Biochemist: What is the target, and where does the binder sit?

Structural biologist: It is a HicA family toxin from a type II toxin-antitoxin system of Candidatus Marinimicrobia. The site spans a helix face, several strands and nearby loops. Every structure and binding effect we discuss is inferred by computation, not observed.

Biochemist: The target sequence is: MSKRDKRLEEWKSNPKPVTNWGTVESDLIYYGFEIDKSGGGSHFQISHHLLIDQGGYGANGEFTIAVKNGRTIKRWALADIVQAIELIERKQNETE

The starting binder, a nanobody numbered sequentially along its chain, is: EVQLVESGGGLVQAGGSLRLSCVASGITSGISRAAWYRQPPGNERDWVATIRPASTEYADSVKGRFTVSRDNAKNTLYLQMNSLEPEDTATYYCWDAVYEIWGQGTLVTVSS

Modelled complex:
């Protein structure tokens, strides 16, 4: 089990604020997300093609997360990321 | 400017029902990652329910009686409250998780 796999399991079971955005960003890229920071400030737009047509995501499979001071992801944003990853993994397994 | 406005509170007898609304304005992405909280008189604000794109979650005290939902076209979050009990008396607040903002609250009073 990779460090990334262990980290995801920890986030699922005990979501706490994460103070290292770089780690979360690296994981998102690994899972195939695109990250758009052009909105400025503390809110980033995250997207994945497998989330197109999912309720609660934008028309291009996008959602917004808050990253405080460029580094802290609060509990609520982390749970959103986890749900998105789980949805993508489910869809990938269904098509294999 | 992002704002949340709750409505639908009022006086209801025990066993009755109310539907609360939370209208979001200034949010172009819509209200889809949100929660309802309540603050009983003289007490702390307690979590009631959470809605996310693919899940809902409820406090044990309201499971089976309360239902959270949303209408994306109206940018509105709802809390349907059934089988109300006097202990449900509180000011109910909606909260947006993306922007971390609160509404002003709507008072629900459940009489016995």
């Amino acid at each position: 089990m990779s460090k990334r796999d262990k980290r995801l399991e920890e986030w699922k079971s005990n979501p706490k604020p994460v103070t290292n955005w770089g780690t979360v960003e690296s994981d998102l890229i690994y899972y195939g997300f695109e990250i758009d920071k052009s909105g400025g400030g503390s809110h980033f737009q995250i997207s994945h093609h497998l989330l197109i047509d999912q309720g609660g995501y934008g028309a291009n499979g996008e959602f917004t997360i808050a990253v405080k001071n460029g580094r802290t992801i609060k509990r609520w944003a982390l749970a959103d990321i986890v749900q998105a990853i789980e949805l993508i993994e489910r869809k990938q397994n269904e098509t294999e | 400017e992002v704002q949340l406005v709750e409505s639908g509170g009022g006086l209801v007898q025990a066993g009755g029902s109310l539907r609360l609304s939370c209208v979001a304005s200034g949010i172009t992405s819509g209200i889809s990652r949100a929660a309802w909280y309540r603050q009983p008189p003289g007490n702390e604000r307690d979590w009631v329910a959470t809605i996310r794109p693919a899940s809902t979650e409820y406090a044990d005290s309201v499971k089976g009686r309360f239902t959270v939902s949303r209408d994306n076209a109206k940018n509105t979050l709802y809390l349907q409250m059934n089988s109300l009990e006097p202990e449900d008396t509180a000011t109910y607040y909606c909260w947006d998780a993306v922007y971390e903002i609160w509404g002003q609250g709507t008072l629900v009073t459940v009489s016995s």

What does editing the binder's Arg33 to Lys in CDR1 do?

Structural biologist: It underperforms badly in silico. Arg33 forms a salt bridge with the target's Asp80, lies against Phe63 and hydrogen-bonds to the Gly56 backbone. Lysine yields no reliable pose, so positive charge alone seems insufficient.

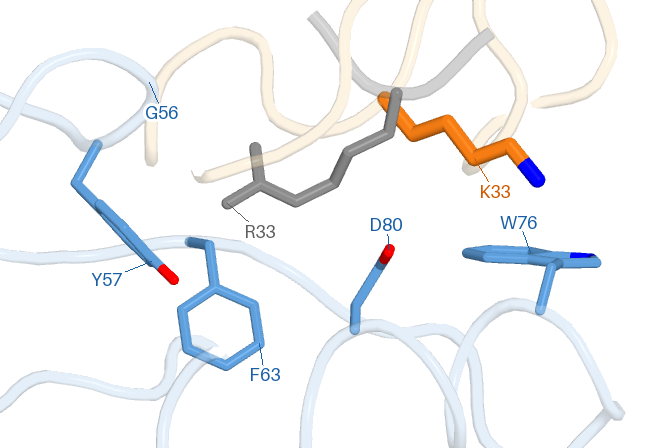
Arg33 to Lys near the target's Gly56, Phe63 and Asp80, with the old side chain gray, the new one orange and target residues blue. These views use one predicted model apiece and draw its polar contacts as dashes; the discussion ignores those that don't recur across predictions.

Biochemist: And Arg33 to Asn, with Thr50 to Ser in CDR2?

Structural biologist: The pair is predicted to be harmful. Asparagine lacks arginine's reach and charge, while serine removes a methyl from a residue touching the target's Trp76. The pose is uncertain, and either edit could be responsible.

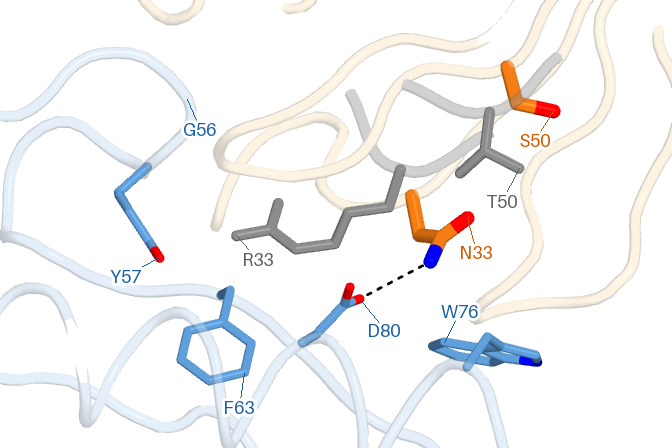
Arg33 to Asn and Thr50 to Ser, with the target's Phe63, Trp76 and Asp80.

Biochemist: What about Val98 to Ser in CDR3?

Structural biologist: That design is less likely to bind, by the model. Val98 rests against the target's Thr64 and hydrogen-bonds through its backbone to His43. Serine gives no dependable placement, perhaps because it offers too little nonpolar surface.

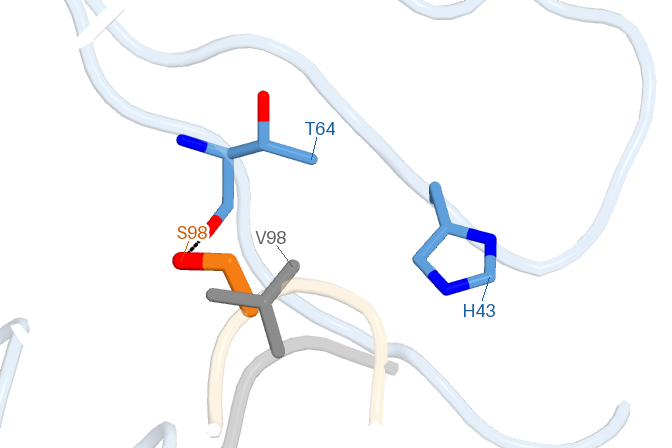
Val98 to Ser beside the target's His43 and Thr64.

Biochemist: Thr50 to Ile together with Ser55 to Arg, both in CDR2?

Structural biologist: It underperforms by a wide margin in silico. Thr50 touches the target's Trp76, and Ser55 hydrogen-bonds to Gln83. Both replacements add bulk, but without a credible pose I cannot single out either.

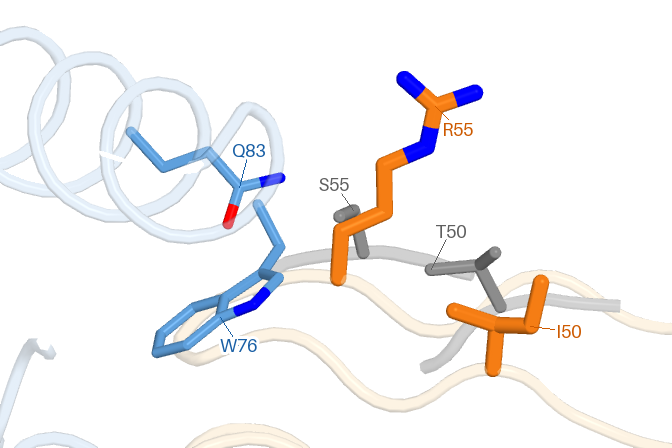
Thr50 to Ile and Ser55 to Arg, with the target's Trp76 and Gln83.

Biochemist: How does Ala97 to Leu in CDR3 fare?

Structural biologist: It is predicted to be harmful. Ala97 sits against the target's Trp76. Leucine can suit an aromatic neighbour, but here the pose becomes uncertain, suggesting limited room.

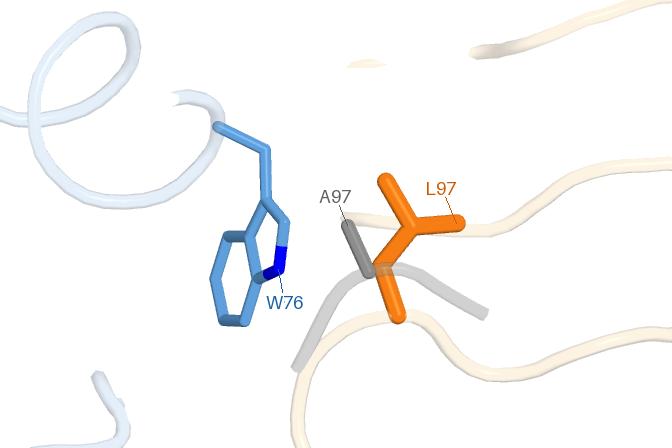
Ala97 to Leu beside the target's Trp76.

Biochemist: And Ala54 to Trp in CDR2?

Structural biologist: Binding becomes much less likely, by the model. Ala54 nestles against the target's Gln83 and hydrogen-bonds to it through the backbone. No convincing complex emerges with tryptophan, whose rings may prevent that close approach.

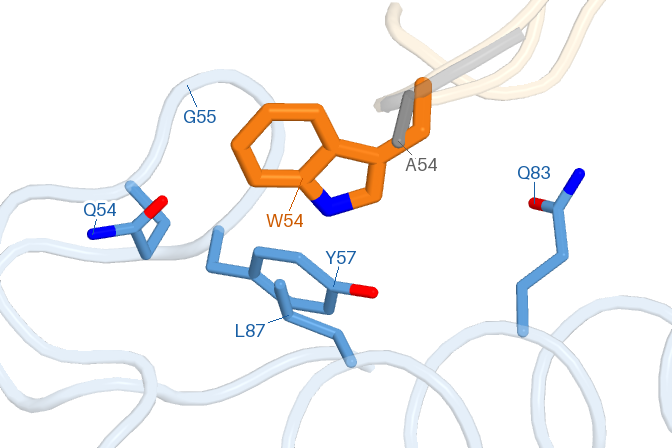
Ala54 to Trp near the target's Tyr57, Gln83 and Leu87.

Biochemist: In the same loop, Pro53 to Ser with Ser55 to Asn?

Structural biologist: Together they are predicted to be very harmful. Pro53 lies against the target's Gly56 and Tyr57, and Ser55 bonds to Gln83. Losing proline could loosen the loop, but the pose is unresolved and the edits' effects cannot be separated.

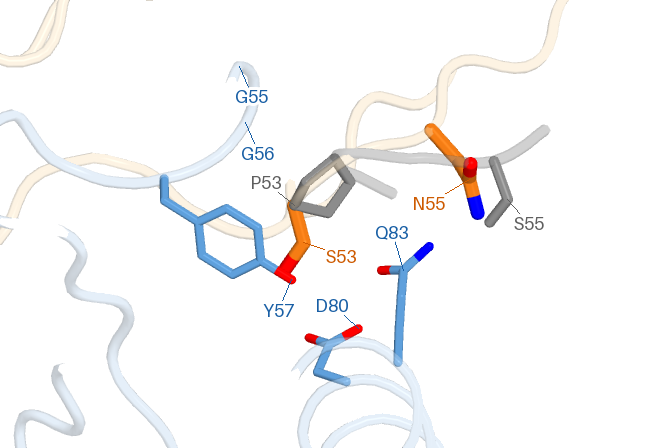
Pro53 to Ser and Ser55 to Asn, with the target's Gly56, Tyr57 and Gln83.

Biochemist: What happens with Ser55 to Leu?

Structural biologist: It is predicted to be harmless, though no improvement, so the starting binder remains the working design. Leucine gives up the bond to the target's Gln83 and finds no lasting contact. The pose shifts: the binder's Arg33 loses its Gly56 bond and its snug fit against Phe63 and Asp80, while Ser29 reaches Gln45 and Thr64, and Ser32 meets Phe63. Those gains may offset the losses.

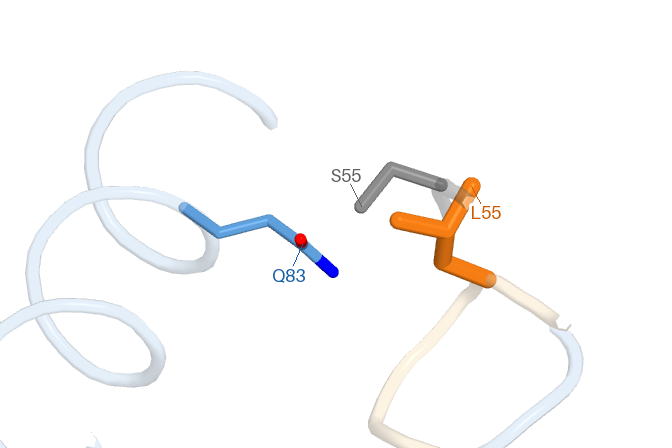
Ser55 to Leu beside the target's Gln83.

Biochemist: Arg33 to Thr, paired with Pro53 to Asn?

Structural biologist: This design underperforms in silico. Threonine cannot reproduce arginine's salt bridge to the target's Asp80, and asparagine lacks the ring that meets Gly56 and Tyr57. With no trustworthy pose, either loss might explain it.

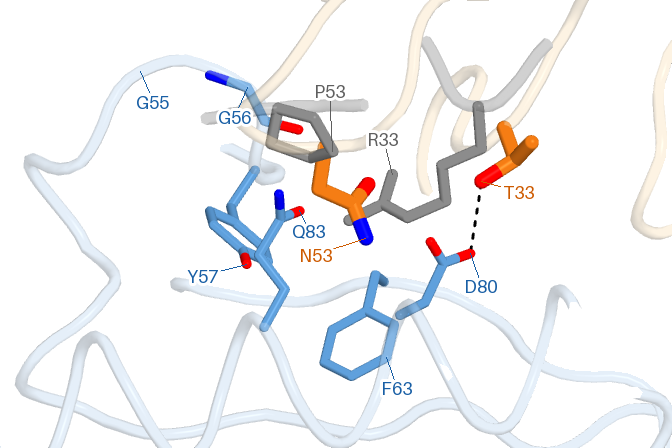
Arg33 to Thr and Pro53 to Asn, with the target's Gly56, Tyr57, Phe63 and Asp80.

Biochemist: What about Ala97 to Gly?

Structural biologist: It outperforms the starting binder in silico and becomes the working design. Glycine only grazes the target's Trp76, which alanine rested against, and the pose shifts. The binder's Ser29 now hydrogen-bonds to Thr64, and Ser32 to its backbone. Arg33 leaves Gly56 and Phe63 for Trp76, keeping its Asp80 salt bridge. The benefit may come from this rearrangement, though a similar shift with Leu55 brought none.

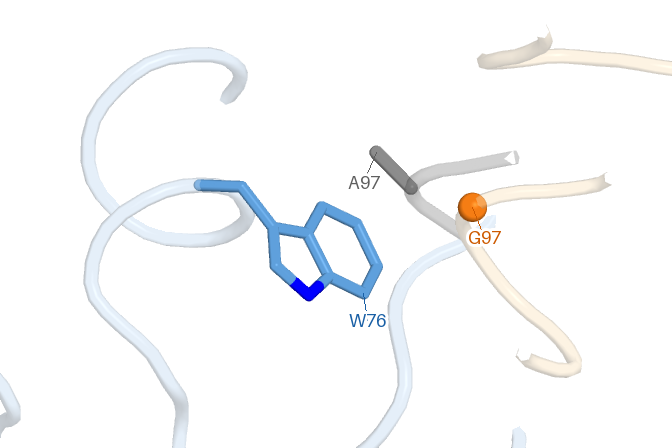
Ala97 to Gly beside the target's Trp76.

Biochemist: On that background, Ser32 to Asn and Arg33 to His in CDR1?

Structural biologist: The pair performs about equally in silico and is not kept. Asn32 preserves serine's contacts with the target's Phe63 and Thr64 backbone. His33 stays against Trp76 and swaps the Asp80 salt bridge for a hydrogen bond, so that bridge looks replaceable. Elsewhere, the binder's Pro53 loses Phe63 and Ala54 loses Tyr57.

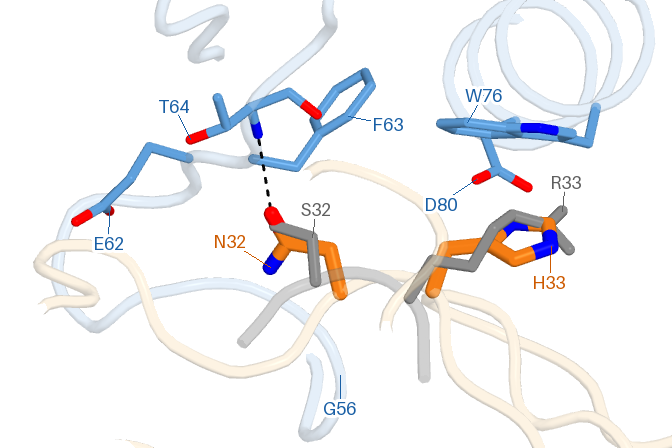
Ser32 to Asn and Arg33 to His, with the target's Phe63, Thr64, Trp76 and Asp80.

Biochemist: And Ala54 to Tyr?

Structural biologist: The edit is predicted to be severely harmful. In the working design, Ala54 fits against the target's Tyr57 and Gln83. Tyrosine, like tryptophan, leaves no reliable pose, suggesting that large rings do not fit.

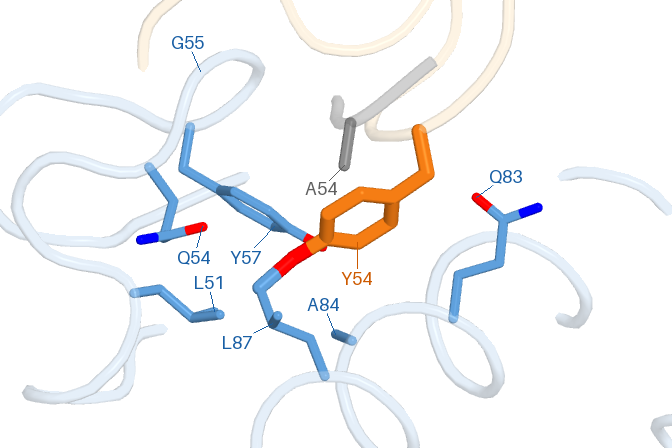
Ala54 to Tyr near the target's Tyr57, Gln83 and Leu87.

Biochemist: How about Pro53 to Ser alone?

Structural biologist: That is far less likely to bind, by the model. Pro53 now touches the target's Tyr57, Phe63 and Asp80, and serine leaves the placement uncertain. Proline probably supplies both loop rigidity and a nonpolar surface for the aromatic rings.

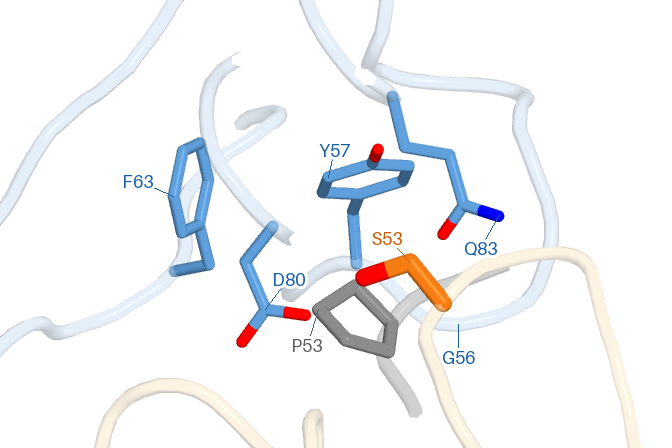
Pro53 to Ser near the target's Tyr57, Phe63 and Asp80.

Biochemist: Ser29 to Phe with Arg33 to His, both in CDR1?

Structural biologist: This pair outperforms the working design in silico, and both edits join Gly97. Ser29 touches the target's Gln45 and bonds to Thr64. Phenylalanine gives up that bond but spreads its ring across Asp36, Gly39, Phe44, Gln45 and Thr64. His33 again touches Trp76 and bonds to Asp80 in place of the salt bridge. The binder's Ser32 also settles against Thr64 and Val98 against His43, while Pro53 gains a backbone bond to Gly56. Broader coverage of the strands is a plausible reason, but neither edit is tested alone.

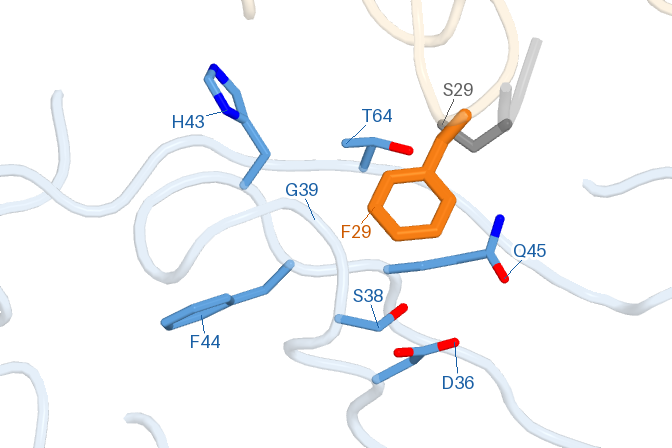
Ser29 to Phe among the target's Asp36, Gly39, Phe44, Gln45 and Thr64.

Biochemist: What does Ser32 to Asn do here?

Structural biologist: It is predicted to be harmful. Asparagine keeps serine's contacts with the target's Thr64 and adds Phe63, and the binder's Trp95, Gly97 and Glu100 gain contact with Trp76. But Phe29 loses Asp36, Val98 loses Trp76, and Pro53 loses its Gly56 bond. The larger side chain may nudge the loops out of place.

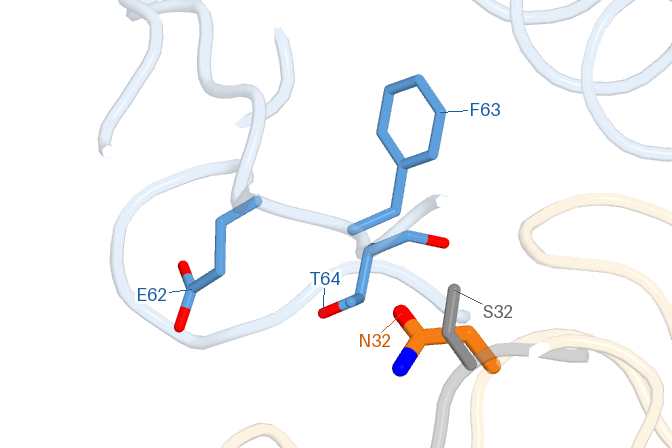
Ser32 to Asn beside the target's Phe63 and Thr64.

Biochemist: And Gly97 back to Ala?

Structural biologist: The reversal is predicted to be helpful and enters the working design. Alanine's methyl restores contact with the target's Trp76, which glycine hardly reaches. The binder's Glu100 gains a salt bridge to Lys68, while framework Arg70 loses a bond to the Gly56 backbone. Which small residue suits position 97 apparently depends on the CDR1 sequence.

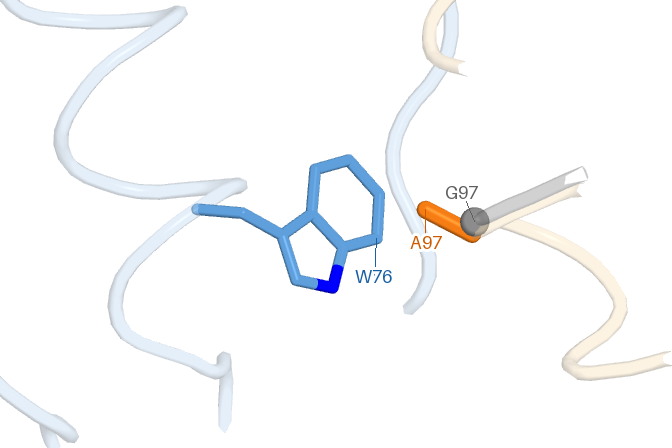
Gly97 to Ala beside the target's Trp76.

Biochemist: His33 to Val, plus Glu100 to Trp in CDR3?

Structural biologist: The combination underperforms heavily in silico, with no dependable pose. Valine cannot make histidine's hydrogen bond to the target's Asp80, and tryptophan forfeits glutamate's salt bridges to Lys68 and Lys74. Either loss could matter.

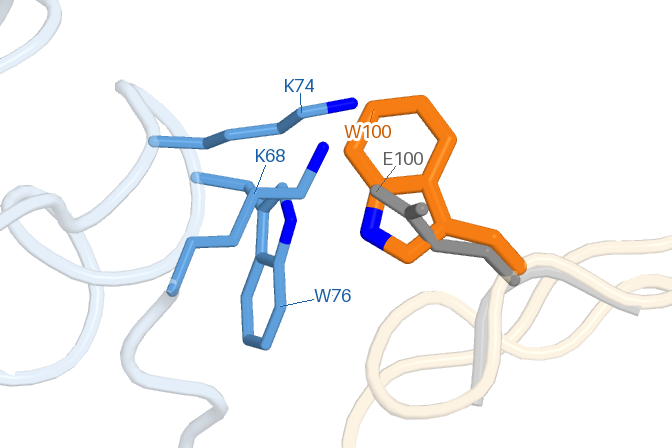
Glu100 to Trp, overlaid on the earlier design's pose, with the target's Lys68, Lys74 and Trp76.

Biochemist: What about Arg52 to Tyr in CDR2?

Structural biologist: By the model, binding is much less likely. Arg52 forms a salt bridge with the target's Asp80 and bonds to the Ala79 backbone, whereas uncharged tyrosine merely brushes Asp80 and Gln83. The binder's Ala54 and Ser55 also lose their Gln83 bonds. New contacts from Ser32 to Phe63, Pro53 to Tyr57 and Arg70 to Gly56 apparently cannot replace that hold on the helix.

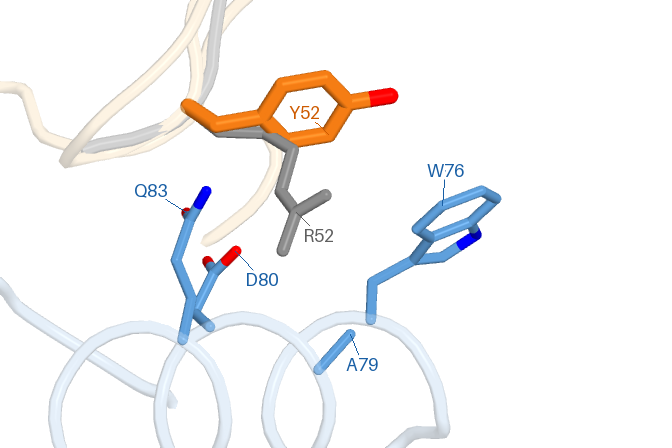
Arg52 to Tyr near the target's Ala79, Asp80 and Gln83.

Biochemist: And Ser32 to Asn with Ala97 restored?

Structural biologist: It is predicted to be strongly harmful. Asparagine keeps the bond to the target's Thr64 backbone but now leans on Phe63 instead of Thr64. The binder's His33 gains contact with Asp80, yet Phe29 again loses Asp36 and Pro53 its Gly56 bond. Asparagine is tolerated in the design with Ser29, so it may conflict with the fit around Phe29. The contacts do not explain the larger penalty here.

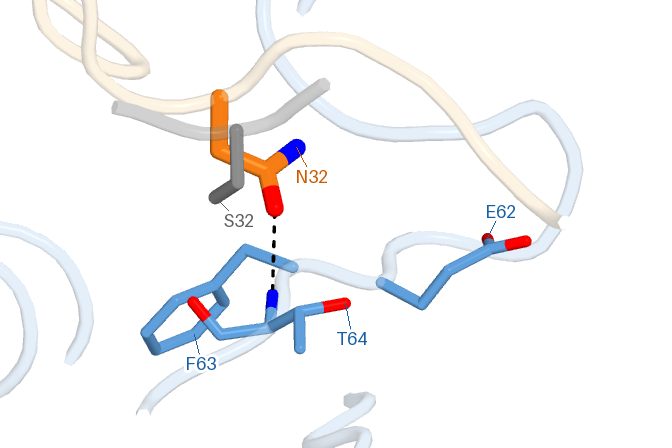
Ser32 to Asn with the target's Glu62, Phe63 and Thr64.

Biochemist: Which design is best overall?

Structural biologist: The one carrying Ser29 to Phe and Arg33 to His, with the original Ala97. It far outperforms the start in silico, though its predicted interface is only moderately confident.

Its sequence is: EVQLVESGGGLVQAGGSLRLSCVASGITFGISHAAWYRQPPGNERDWVATIRPASTEYADSVKGRFTVSRDNAKNTLYLQMNSLEPEDTATYYCWDAVYEIWGQGTLVTVSS

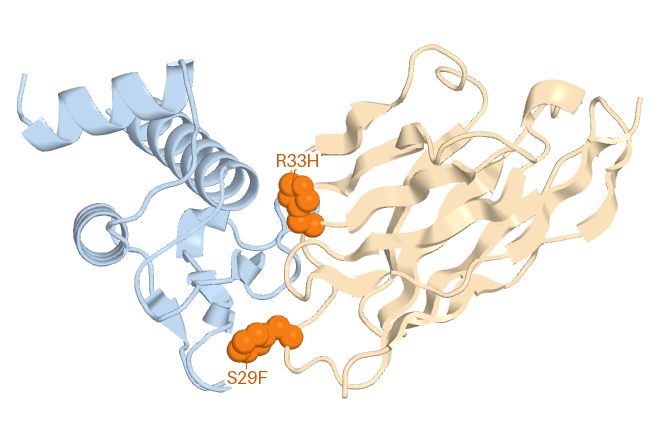
The final complex, with the target pale blue, the binder pale orange and side chains that differ from the start as orange spheres.

Biochemist: So what does this target want from a binder?

Structural biologist: Along the target's strands, the predictions favor an aromatic Phe29 paired with His33, a small Ser32 bonding to the Thr64 backbone, and a nonpolar Val98 against His43 and Thr64. On its helix, they favor Arg52 and His33 as polar partners for Asp80, and a small residue at 97 against Trp76, alanine in the final setting. A rigid Pro53 and compact Ala54 suit the region around the target's Tyr57 and Gln83. The binder's acidic Glu100 complements Lys68 and Lys74, though it is never edited alone, while position 55 tolerates leucine.

The predictions argue against large rings at binder position 54, leucine at 97, serine at 53 or 98, tyrosine at 52, lysine at 33, and asparagine at 32 once Phe29 is present.